Swaps in a minibinder against a bacterial acetyltransferase-like enzyme

The target was an acetyltransferase-like enzyme of the isoleucine patch superfamily.

Target sequence: MSDPTAIWDYGFRDLEIIELGERVSIGAYSEIIVFRRTKHSSLEGRLTLGDGVVISTGVNLRAAGGAISVGAGSAISQHCVVVAANHRLEPGAARIHTAWDETCCGVEIGMNVWIGAGCIVLPGARIGDNAVIAAGSVVRGEVPAGELWGGVPAKYIKTIE

Starting binder: SRVFNIRPNGGPVVTLDLDDDGEAGRLSRELVAAMKKVKKDPDNDEYVEEQKRVYEELAKKNQ

A model of the two together, with the target as the first chain:
Amino acid sequence: MSDPTAIWDYGFRDLEIIELGERVSIGAYSEIIVFRRTKHSSLEGRLTLGDGVVISTGVNLRAAGGAISVGAGSAISQHCVVVAANHRLEPGAARIHTAWDETCCGVEIGMNVWIGAGCIVLPGARIGDNAVIAAGSVVRGEVPAGELWGGVPAKYIKTIE
Amino acid sequence: SRVFNIRPNGGPVVTLDLDDDGEAGRLSRELVAAMKKVKKDPDNDEYVEEQKRVYEELAKKNQ
């Protein structure tokens, strides 16, 4: 169930690239942005939220220039940001006028993952099943299944039993 | 309650209320029907224009 205050921002042709499982909930004031195509990237956006996924209050999901997938039973806690693409950093270029990086993009979040409040999940992040991300973390790269990671940038803390 | 807020292409936010018995509810259901047609055939410009027209009509009822 999507809270009435949540906003879905998508192109008129883009509904087929939004896939929601059963019992997905979207919390108040969340903003879900999904665009198949942008002028910044040759790669398509896509959003997939598996069964029972919880998107909490004030979450920003930006699925453009790459796909965002969240596996069944996962929770993204309040005030998280999940971003599928960033501008490429080029020497001498204006920072926001470059095309988006197509080599490090998309976000894959597995099943039964808990992402703590106030986390930022950067393009290219791959978070394995049963992982936990401590609140206030910045995730880049891979987080193995069943591990607790945290910090800025997030690093291994422990294996969860 | 089947209520959704949408902002196609960054335009005005509209509220879809699929269970409302009035004009807003009728327009909401019409918009969802148009959106489903586009979802099945996203390259059909007539379906896309139908969606845009209904969205714009619903946006005008925005208070």
């Amino acid at each position: 169930m999507s809270d009435p205050t949540a906003i879905w921002d998508y192109g008129f042709r883009d509904l087929e690239i939004i896939e929601l499982g059963e019992r997905v909930s979207i919390g108040a004031y969340s903003e879900i942005i999904v665009f198949r195509r942008t002028k910044h990237s040759s790669l398509e956006g896509r959003l997939t939220l598996g069964d029972g996924v919880v998107i909490s209050t004030g979450v920003n999901l930006r699925a453009a220039g790459g796909a965002i997938s969240v596996g069944a039973g996962s929770a993204i806690s309040q005030h998280c940001v999940v971003v599928a693409a960033n501008h490429r950093l080029e020497p001498g270029a204006a920072r926001i006028h470059t095309a988006w990086d197509e080599t490090c993009c998309g976000v894959e979040i597995g099943m039964n993952v808990w992402i703590g409040a106030g986390c930022i999940v950067l393009p290219g992040a791959r978070i394995g099943d049963n992982a936990v991300i401590a609140a206030g973390s910045v995730v880049r790269g891979e987080v193995p299944a069943g591990e607790l990671w945290g910090g800025v940038p997030a690093k291994y803390i422990k294996t969860i039993e | 309650s089947r209520v959704f807020n949408i902002r196609p292409n960054g335009g005005p936010v509209v509220t879809l209320d699929l269970d409302d018995d009035g004009e807003a509810g009728r327009l909401s259901r019409e918009l969802v029907a148009a959106m489903k047609k586009v979802k099945k055939d996203p390259d059909n410009d007539e379906y896309v224009e139908e969606q845009k027209r209904v969205y714009e009509e619903l946006a005008k009822k925005n208070q």

All structures and effects on binding were computed by a structure prediction model, so they are presumably reasonable estimates, but none was measured.

1. Introducing Arg7→Phe/Met35→Val into the binder's first strand and first helix was predicted to lower binding. Neither this design nor the starting one settled into a reliable position on the target, so no contact could explain the difference. The starting binder remained the current lead.

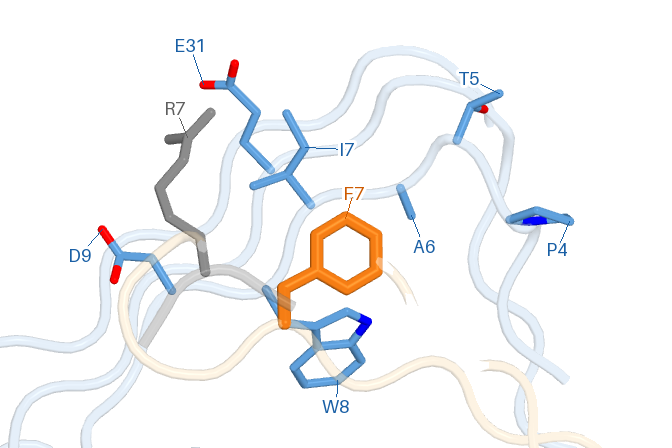
Arg7→Phe near target Ile7, Trp8, Asp9 and Glu31, with the old side chain gray, the new one orange and the target's residues blue. The close-ups each come from a single predicted structure, whose polar contacts are dashed; a bond that most other predictions lack is treated as absent in the text.

2. Binding was modelled for Arg7→Leu/Asn9→Lys/Gly10→Glu/Val38→Leu, which hurt it. The swaps took a charge off the first strand, put two into the following loop and enlarged a side chain in the first helix. No dependable interface emerged.

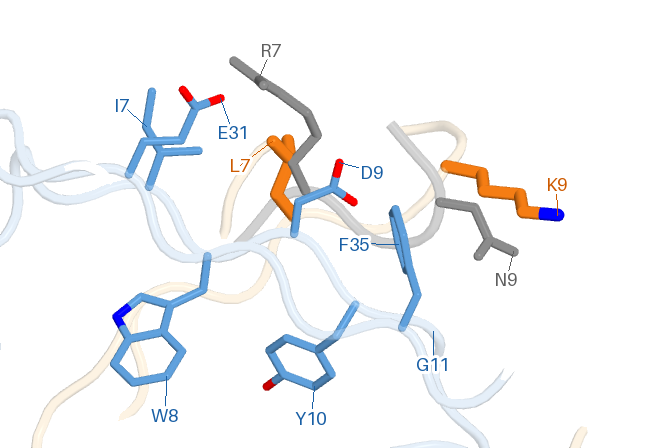
Arg7→Leu/Asn9→Lys, with target Ile7 through Gly11, Glu31 and Phe35.

3. The Asn9→Leu/Pro42→His variant was predicted to bind worse. One loop lost a hydrogen-bonding amide and another a rigid proline, but with the placement still uncertain, neither could be blamed.

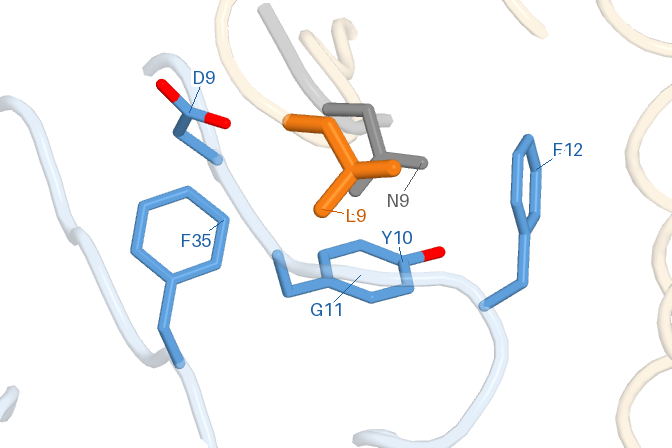
Asn9→Leu beside target Asp9 through Phe12 and Phe35.

4. Following Ser1→Lys/Phe4→Leu/Ile6→Phe/Tyr55→Gln, computed binding was reduced. This design added a charge at the amino terminus, moved an aromatic ring along the first strand and removed one from the second helix. It too lacked a well-defined complex.

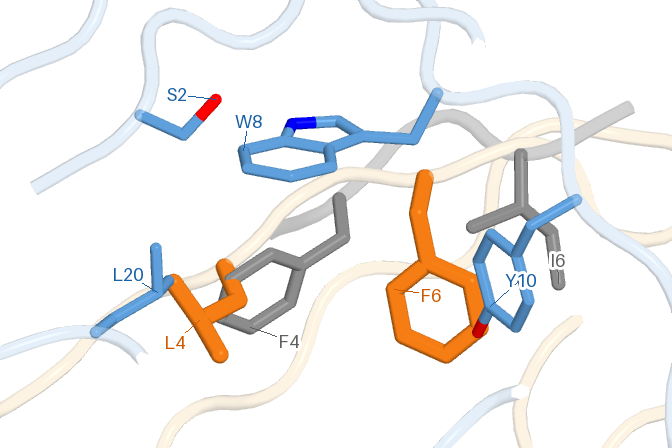
Phe4→Leu/Ile6→Phe, with target Ser2, Trp8, Tyr10 and Leu20.

5. Against the current lead, the Phe4→Asp/Arg7→Asn/Asn9→Thr/Val48→Ala variant lost on predicted affinity. Trimming hydrophobic side chains from the first strand and second helix may have weakened the fold, but there were no trustworthy contacts to examine.

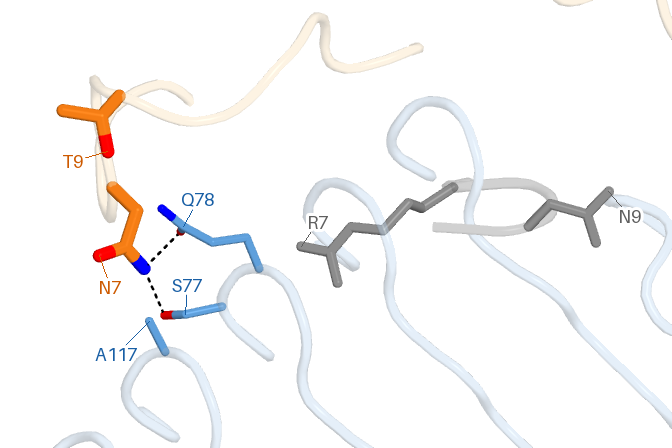
Arg7→Asn/Asn9→Thr near target Ser77, Gln78 and Ala117, with the old binder superimposed on the new pose.

6. Introducing Met35→Val/Tyr55→Leu was expected to lower binding. Each helix received a smaller aliphatic side chain, and the binder's position stayed unresolved. The cause of the loss was unclear.

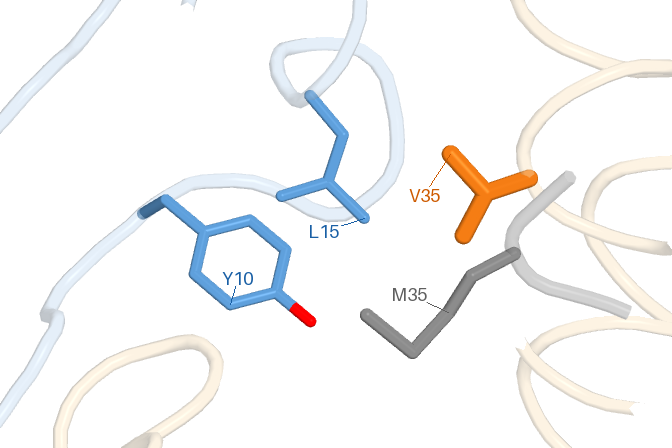
Met35→Val, with target Tyr10 and Leu15.

7. Binding was computed for Ile6→Trp/Pro8→Tyr, which neither helped nor hurt appreciably. Two large aromatic groups on the first strand did not give the binder a definite site, and the starting sequence kept the lead.

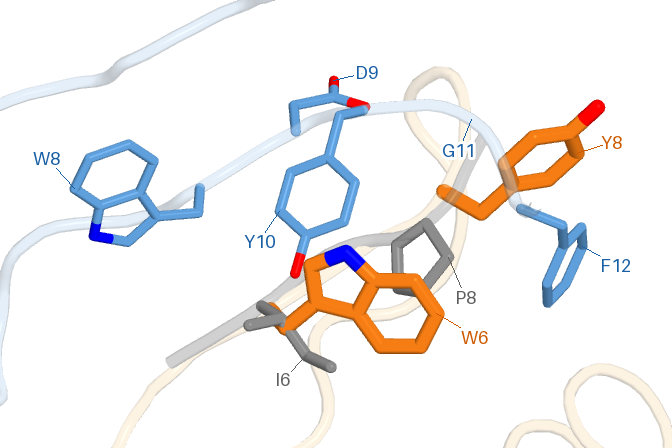
Ile6→Trp/Pro8→Tyr alongside target Trp8 through Phe12.

8. The Asn5→Ser/Gln51→Phe variant was predicted to bind far better, and it became the current lead. A well-defined complex now appeared. On the binder's first strand, Ser5 hydrogen-bonded to the backbone of target Pro4 and paired main chain to main chain with target Trp8. On the second helix, Phe51 lay against target Tyr10, Phe12 and Leu15. A small hydroxyl side chain plausibly suited the close approach of two strands, and a phenyl ring suited the hydrophobic patch, but this design could not separate their contributions.

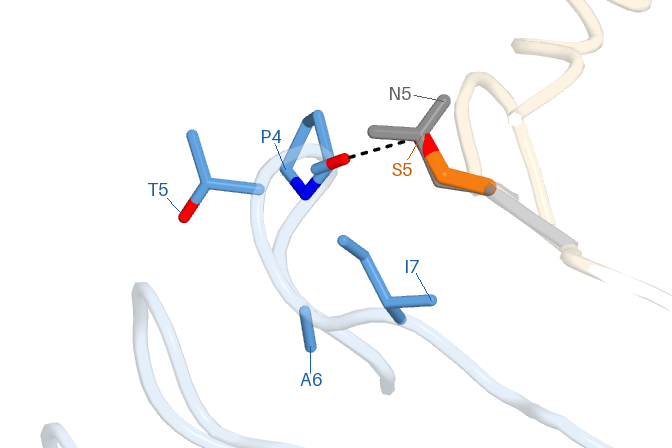
Asn5→Ser beside target Pro4 through Ile7.

9. Following Val3→Lys/Ile6→Val, predicted binding was essentially unaltered. Lys3 rested on target Pro4 as the valine had, presumably through the hydrocarbon part of its side chain, and the shorter Val6 still reached target Tyr10. Binder Val13 gained contact with target Ile7. Both strand positions seemed tolerant, but the swaps were not kept at this stage.

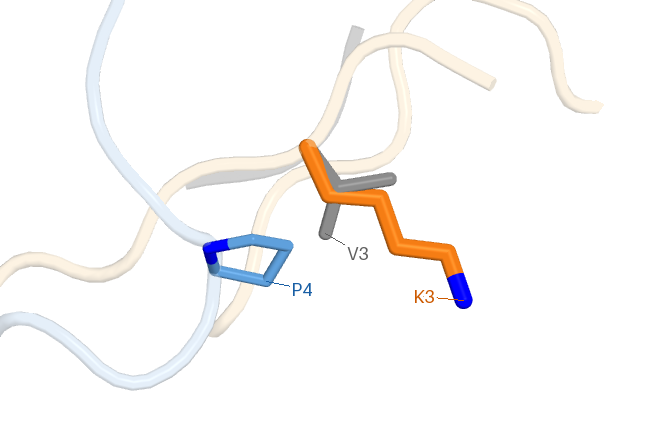
Val3→Lys next to target Pro4.

10. Against the current lead, the Arg7→Tyr/Pro8→Ala variant lost heavily on predicted affinity. Binder Arg7 had paired with the backbone of target Trp8, lain against target Ile7 and Asp9, and formed salt bridges with target Asp9 and Glu31. Binder Pro8 had touched target Phe12. Tyrosine could not supply the positive charge and alanine offered less surface, so either might explain why the binder no longer had a reliable placement.

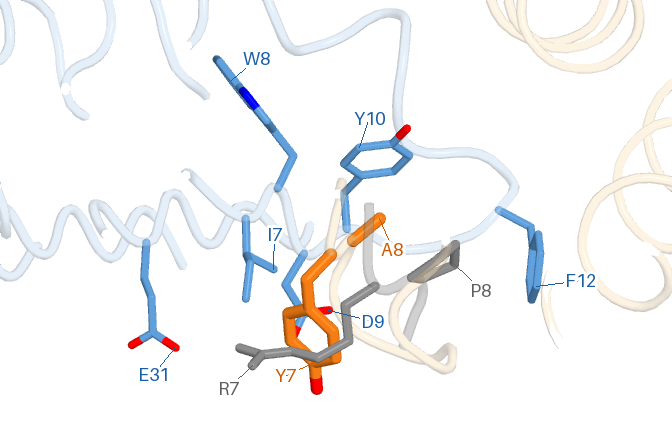
Arg7→Tyr/Pro8→Ala superimposed on the earlier design's pose, with target Ile7 through Tyr10, Phe12 and Glu31.

11. Introducing Arg7→Trp/Met35→Lys/Val38→Phe/Lys39→Leu was predicted to lower binding sharply, and the complex lost its definition. Again the salt bridges of binder Arg7 were removed. In the first helix, Met35 had contacted target Leu15, Val38 had only grazed target Phe12 and Arg13, and Lys39 had hydrogen-bonded to the backbone of target Leu15 and Ile18. Leucine has no amino group for such bonds, although any of the four swaps could have contributed.

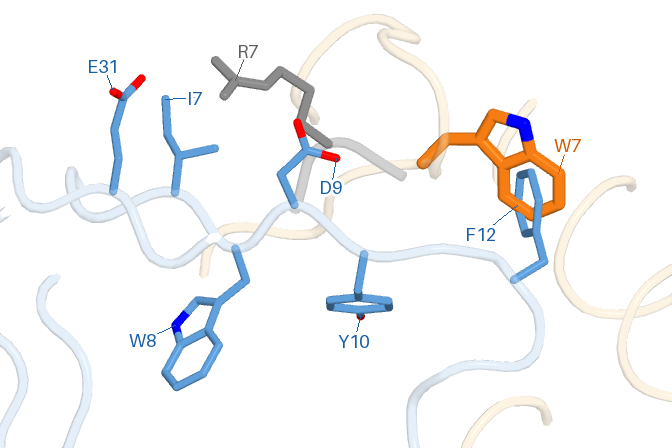
Arg7→Trp superimposed on the earlier design's pose, with target Ile7 through Tyr10, Phe12 and Glu31.

12. Binding was modelled for Ser5→Leu/Val13→Ile/Lys39→Leu/Phe51→Leu, which hurt it severely and left no dependable pose. The hydroxyl of binder Ser5 and the amino group of Lys39, both bonded to target backbone, gave way to hydrocarbon. Position 51 lost its ring, while Val13, a loop residue in faint contact with target Ile7, grew slightly. The missing hydrogen bonds were a plausible but unisolated cause.

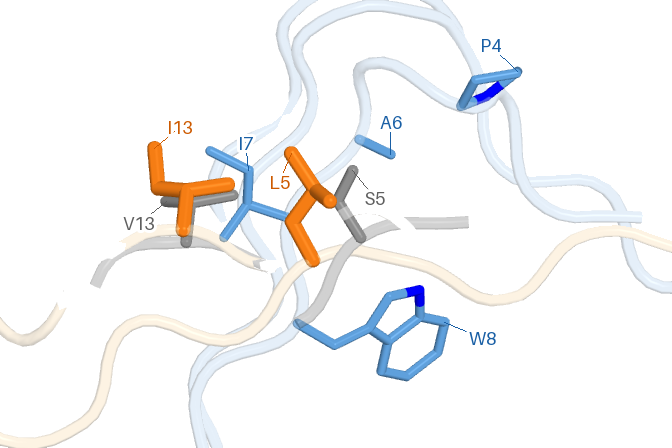
Ser5→Leu/Val13→Ile superimposed on the earlier design's pose, with target Pro4, Ala6, Ile7 and Trp8.

13. The Val3→Lys/Ile6→Val/Glu46→Ala/Phe51→Gln variant was predicted to bind better, and all four swaps passed into the new lead. Lys3 and Val6 kept their contacts with target Pro4 and Tyr10, and position 46 in the second helix had no lasting contact before or after. The restored Gln51 gave up target Tyr10 and Leu15 but still touched target Phe12 and hydrogen-bonded to its backbone. Binder Pro8, Val13 and Val38 gained packing on target Tyr10, Ile7 and Arg13 respectively, while Arg7 lost packing on target Asp9 and Pro42 on target Arg13. No single swap could be credited. Phe51 was evidently dispensable, however, which pointed to Ser5 as the more important change in design 8.

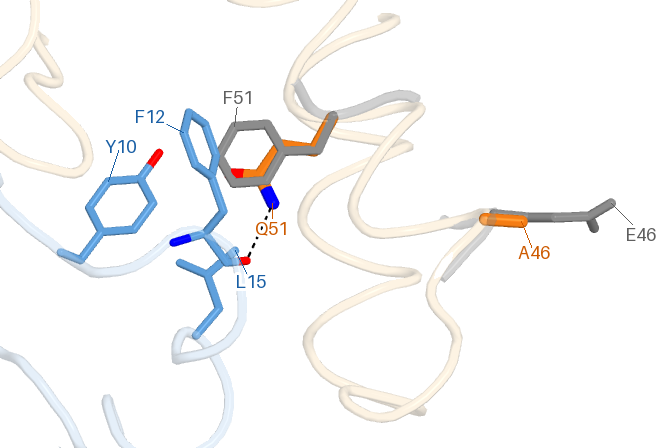
Glu46→Ala/Phe51→Gln, with target Tyr10, Phe12 and Leu15.

14. Following Asn9→Asp alone, computed binding was reduced. This binder loop residue kept its main-chain pairing with target Tyr10 and its packing on target Phe12. It exchanged a hydrogen bond from its own backbone to target Asp9 for one to the backbone of target Phe12, and binder Arg7 lost contact with target Ile7. Since asparagine and aspartate are nearly the same shape, the likely cost was a negative charge close to the target's own aspartate.

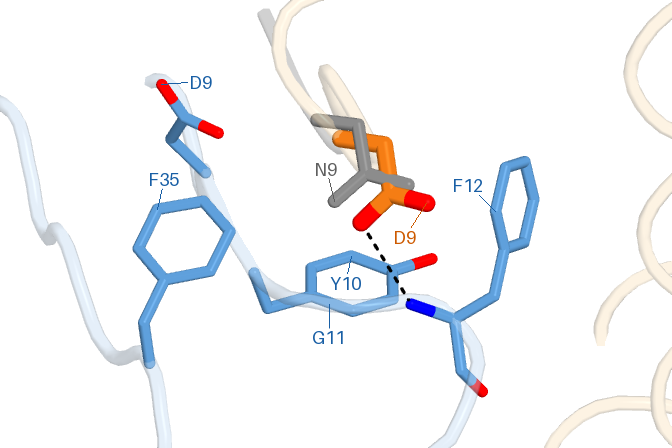
Asn9→Asp beside target Asp9 through Phe12 and Phe35.

15. Against the current lead, the Phe4→Tyr/Pro8→Asp/Met35→Asp/Asp45→Gly variant lost badly on predicted affinity, and its placement became uncertain. Binder Phe4 had merely brushed target Pro4. Pro8, however, had lain against target Tyr10 and Phe12, and Met35 against target Leu15, all poor surroundings for a carboxylate. Glycine also removed the salt bridge from binder Asp45 to target Arg13 and may have loosened the second helix. These probable costs could not be separated.

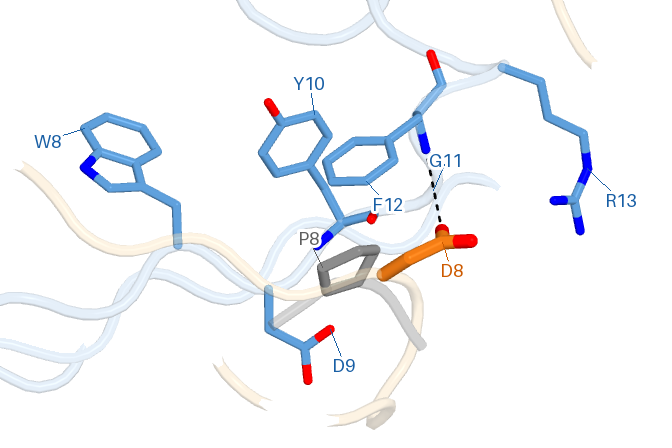
Pro8→Asp alongside target Trp8 through Arg13.

16. Introducing Pro8→Leu alone was predicted to raise binding, and this design became the current lead. Leucine met the same target rings, Tyr10 and Phe12. Binder Arg7 gained a main-chain hydrogen bond with target Tyr10 and packing on target Asp9, though it lost target Ile7 and the salt bridge to target Glu31. Binder Ser5 picked up target Ile7, and Val6 let go of target Tyr10. Leucine may have fitted the rings better while letting the strand pair more fully than proline allowed.

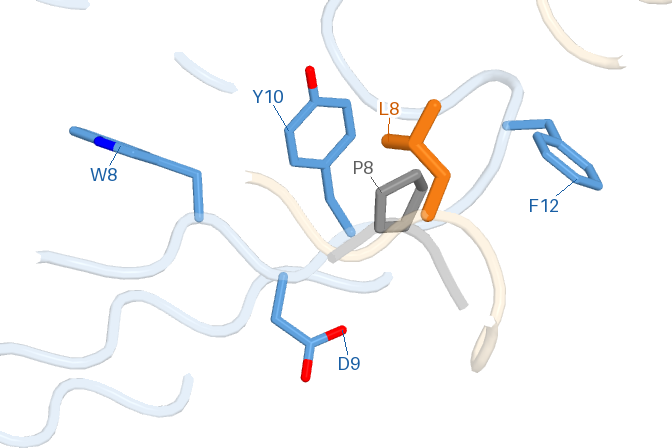
Pro8→Leu, with target Trp8 through Tyr10 and Phe12.

17. Binding was computed for Leu8→Val, which hurt it greatly. Valine still touched target Tyr10 and Phe12, and binder Val6, Met35 and Gln51 gained packing on target Tyr10, Leu15 and Phe12 respectively. The one loss was the hydrogen bond from binder Lys39 to the backbone of target Leu15. These contacts did not account for so large a drop. Valine's branching next to the backbone, absent in leucine and proline, may have fitted the site poorly.

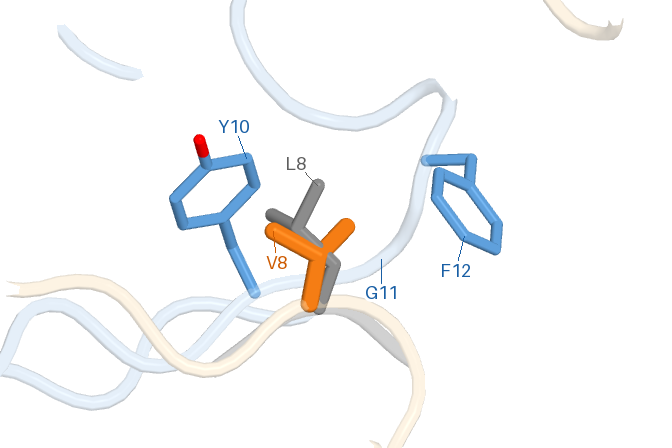
Leu8→Val beside target Tyr10, Gly11 and Phe12.

Design 16 was the best overall, carrying Val3→Lys/Asn5→Ser/Ile6→Val/Pro8→Leu/Glu46→Ala. It had a confidently modelled interface and far better predicted binding than the starting binder.

Its sequence: SRKFSVRLNGGPVVTLDLDDDGEAGRLSRELVAAMKKVKKDPDNDAYVEEQKRVYEELAKKNQ

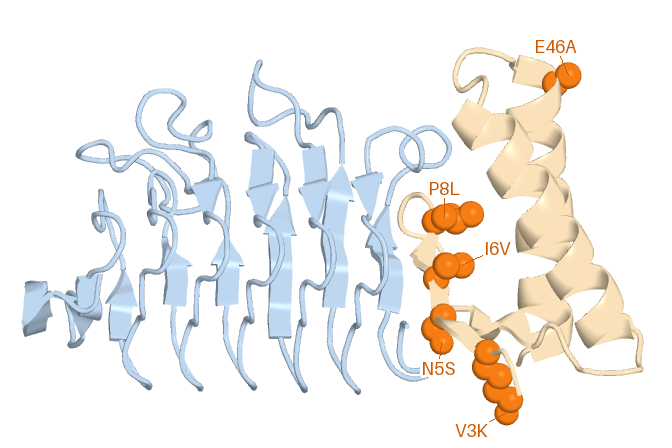
The whole final complex, with the target pale blue, the binder pale orange and the side chains that differ from the start as orange spheres.

The predictions favored a binder that paired its backbone with target Trp8 and Tyr10 through positions 5, 7 and 9. The preferred side chains were a small hydrogen-bonding serine at 5, arginine at 7 facing target Asp9, leucine at 8 against target Tyr10 and Phe12, and neutral asparagine at 9. Positions 3 and 6 allowed some variation.

The rest of the modelled interface lay along the target's loop. Binder Lys39 bonded to the backbone of target Leu15 and Ile18, while Pro42, Asp45 and Val48 engaged target Arg13. Binder Gln51, Lys52 and Tyr55 surrounded target Phe12, with no need for a ring at 51.

Single swaps argued against valine at binder position 8 and aspartate at 9. Less certainly, since the evidence came from combined swaps, the predictions disfavored replacing Ser5, Arg7 or Lys39 with hydrophobic residues, placing acids at 8 or 35, and removing the carboxylate at 45.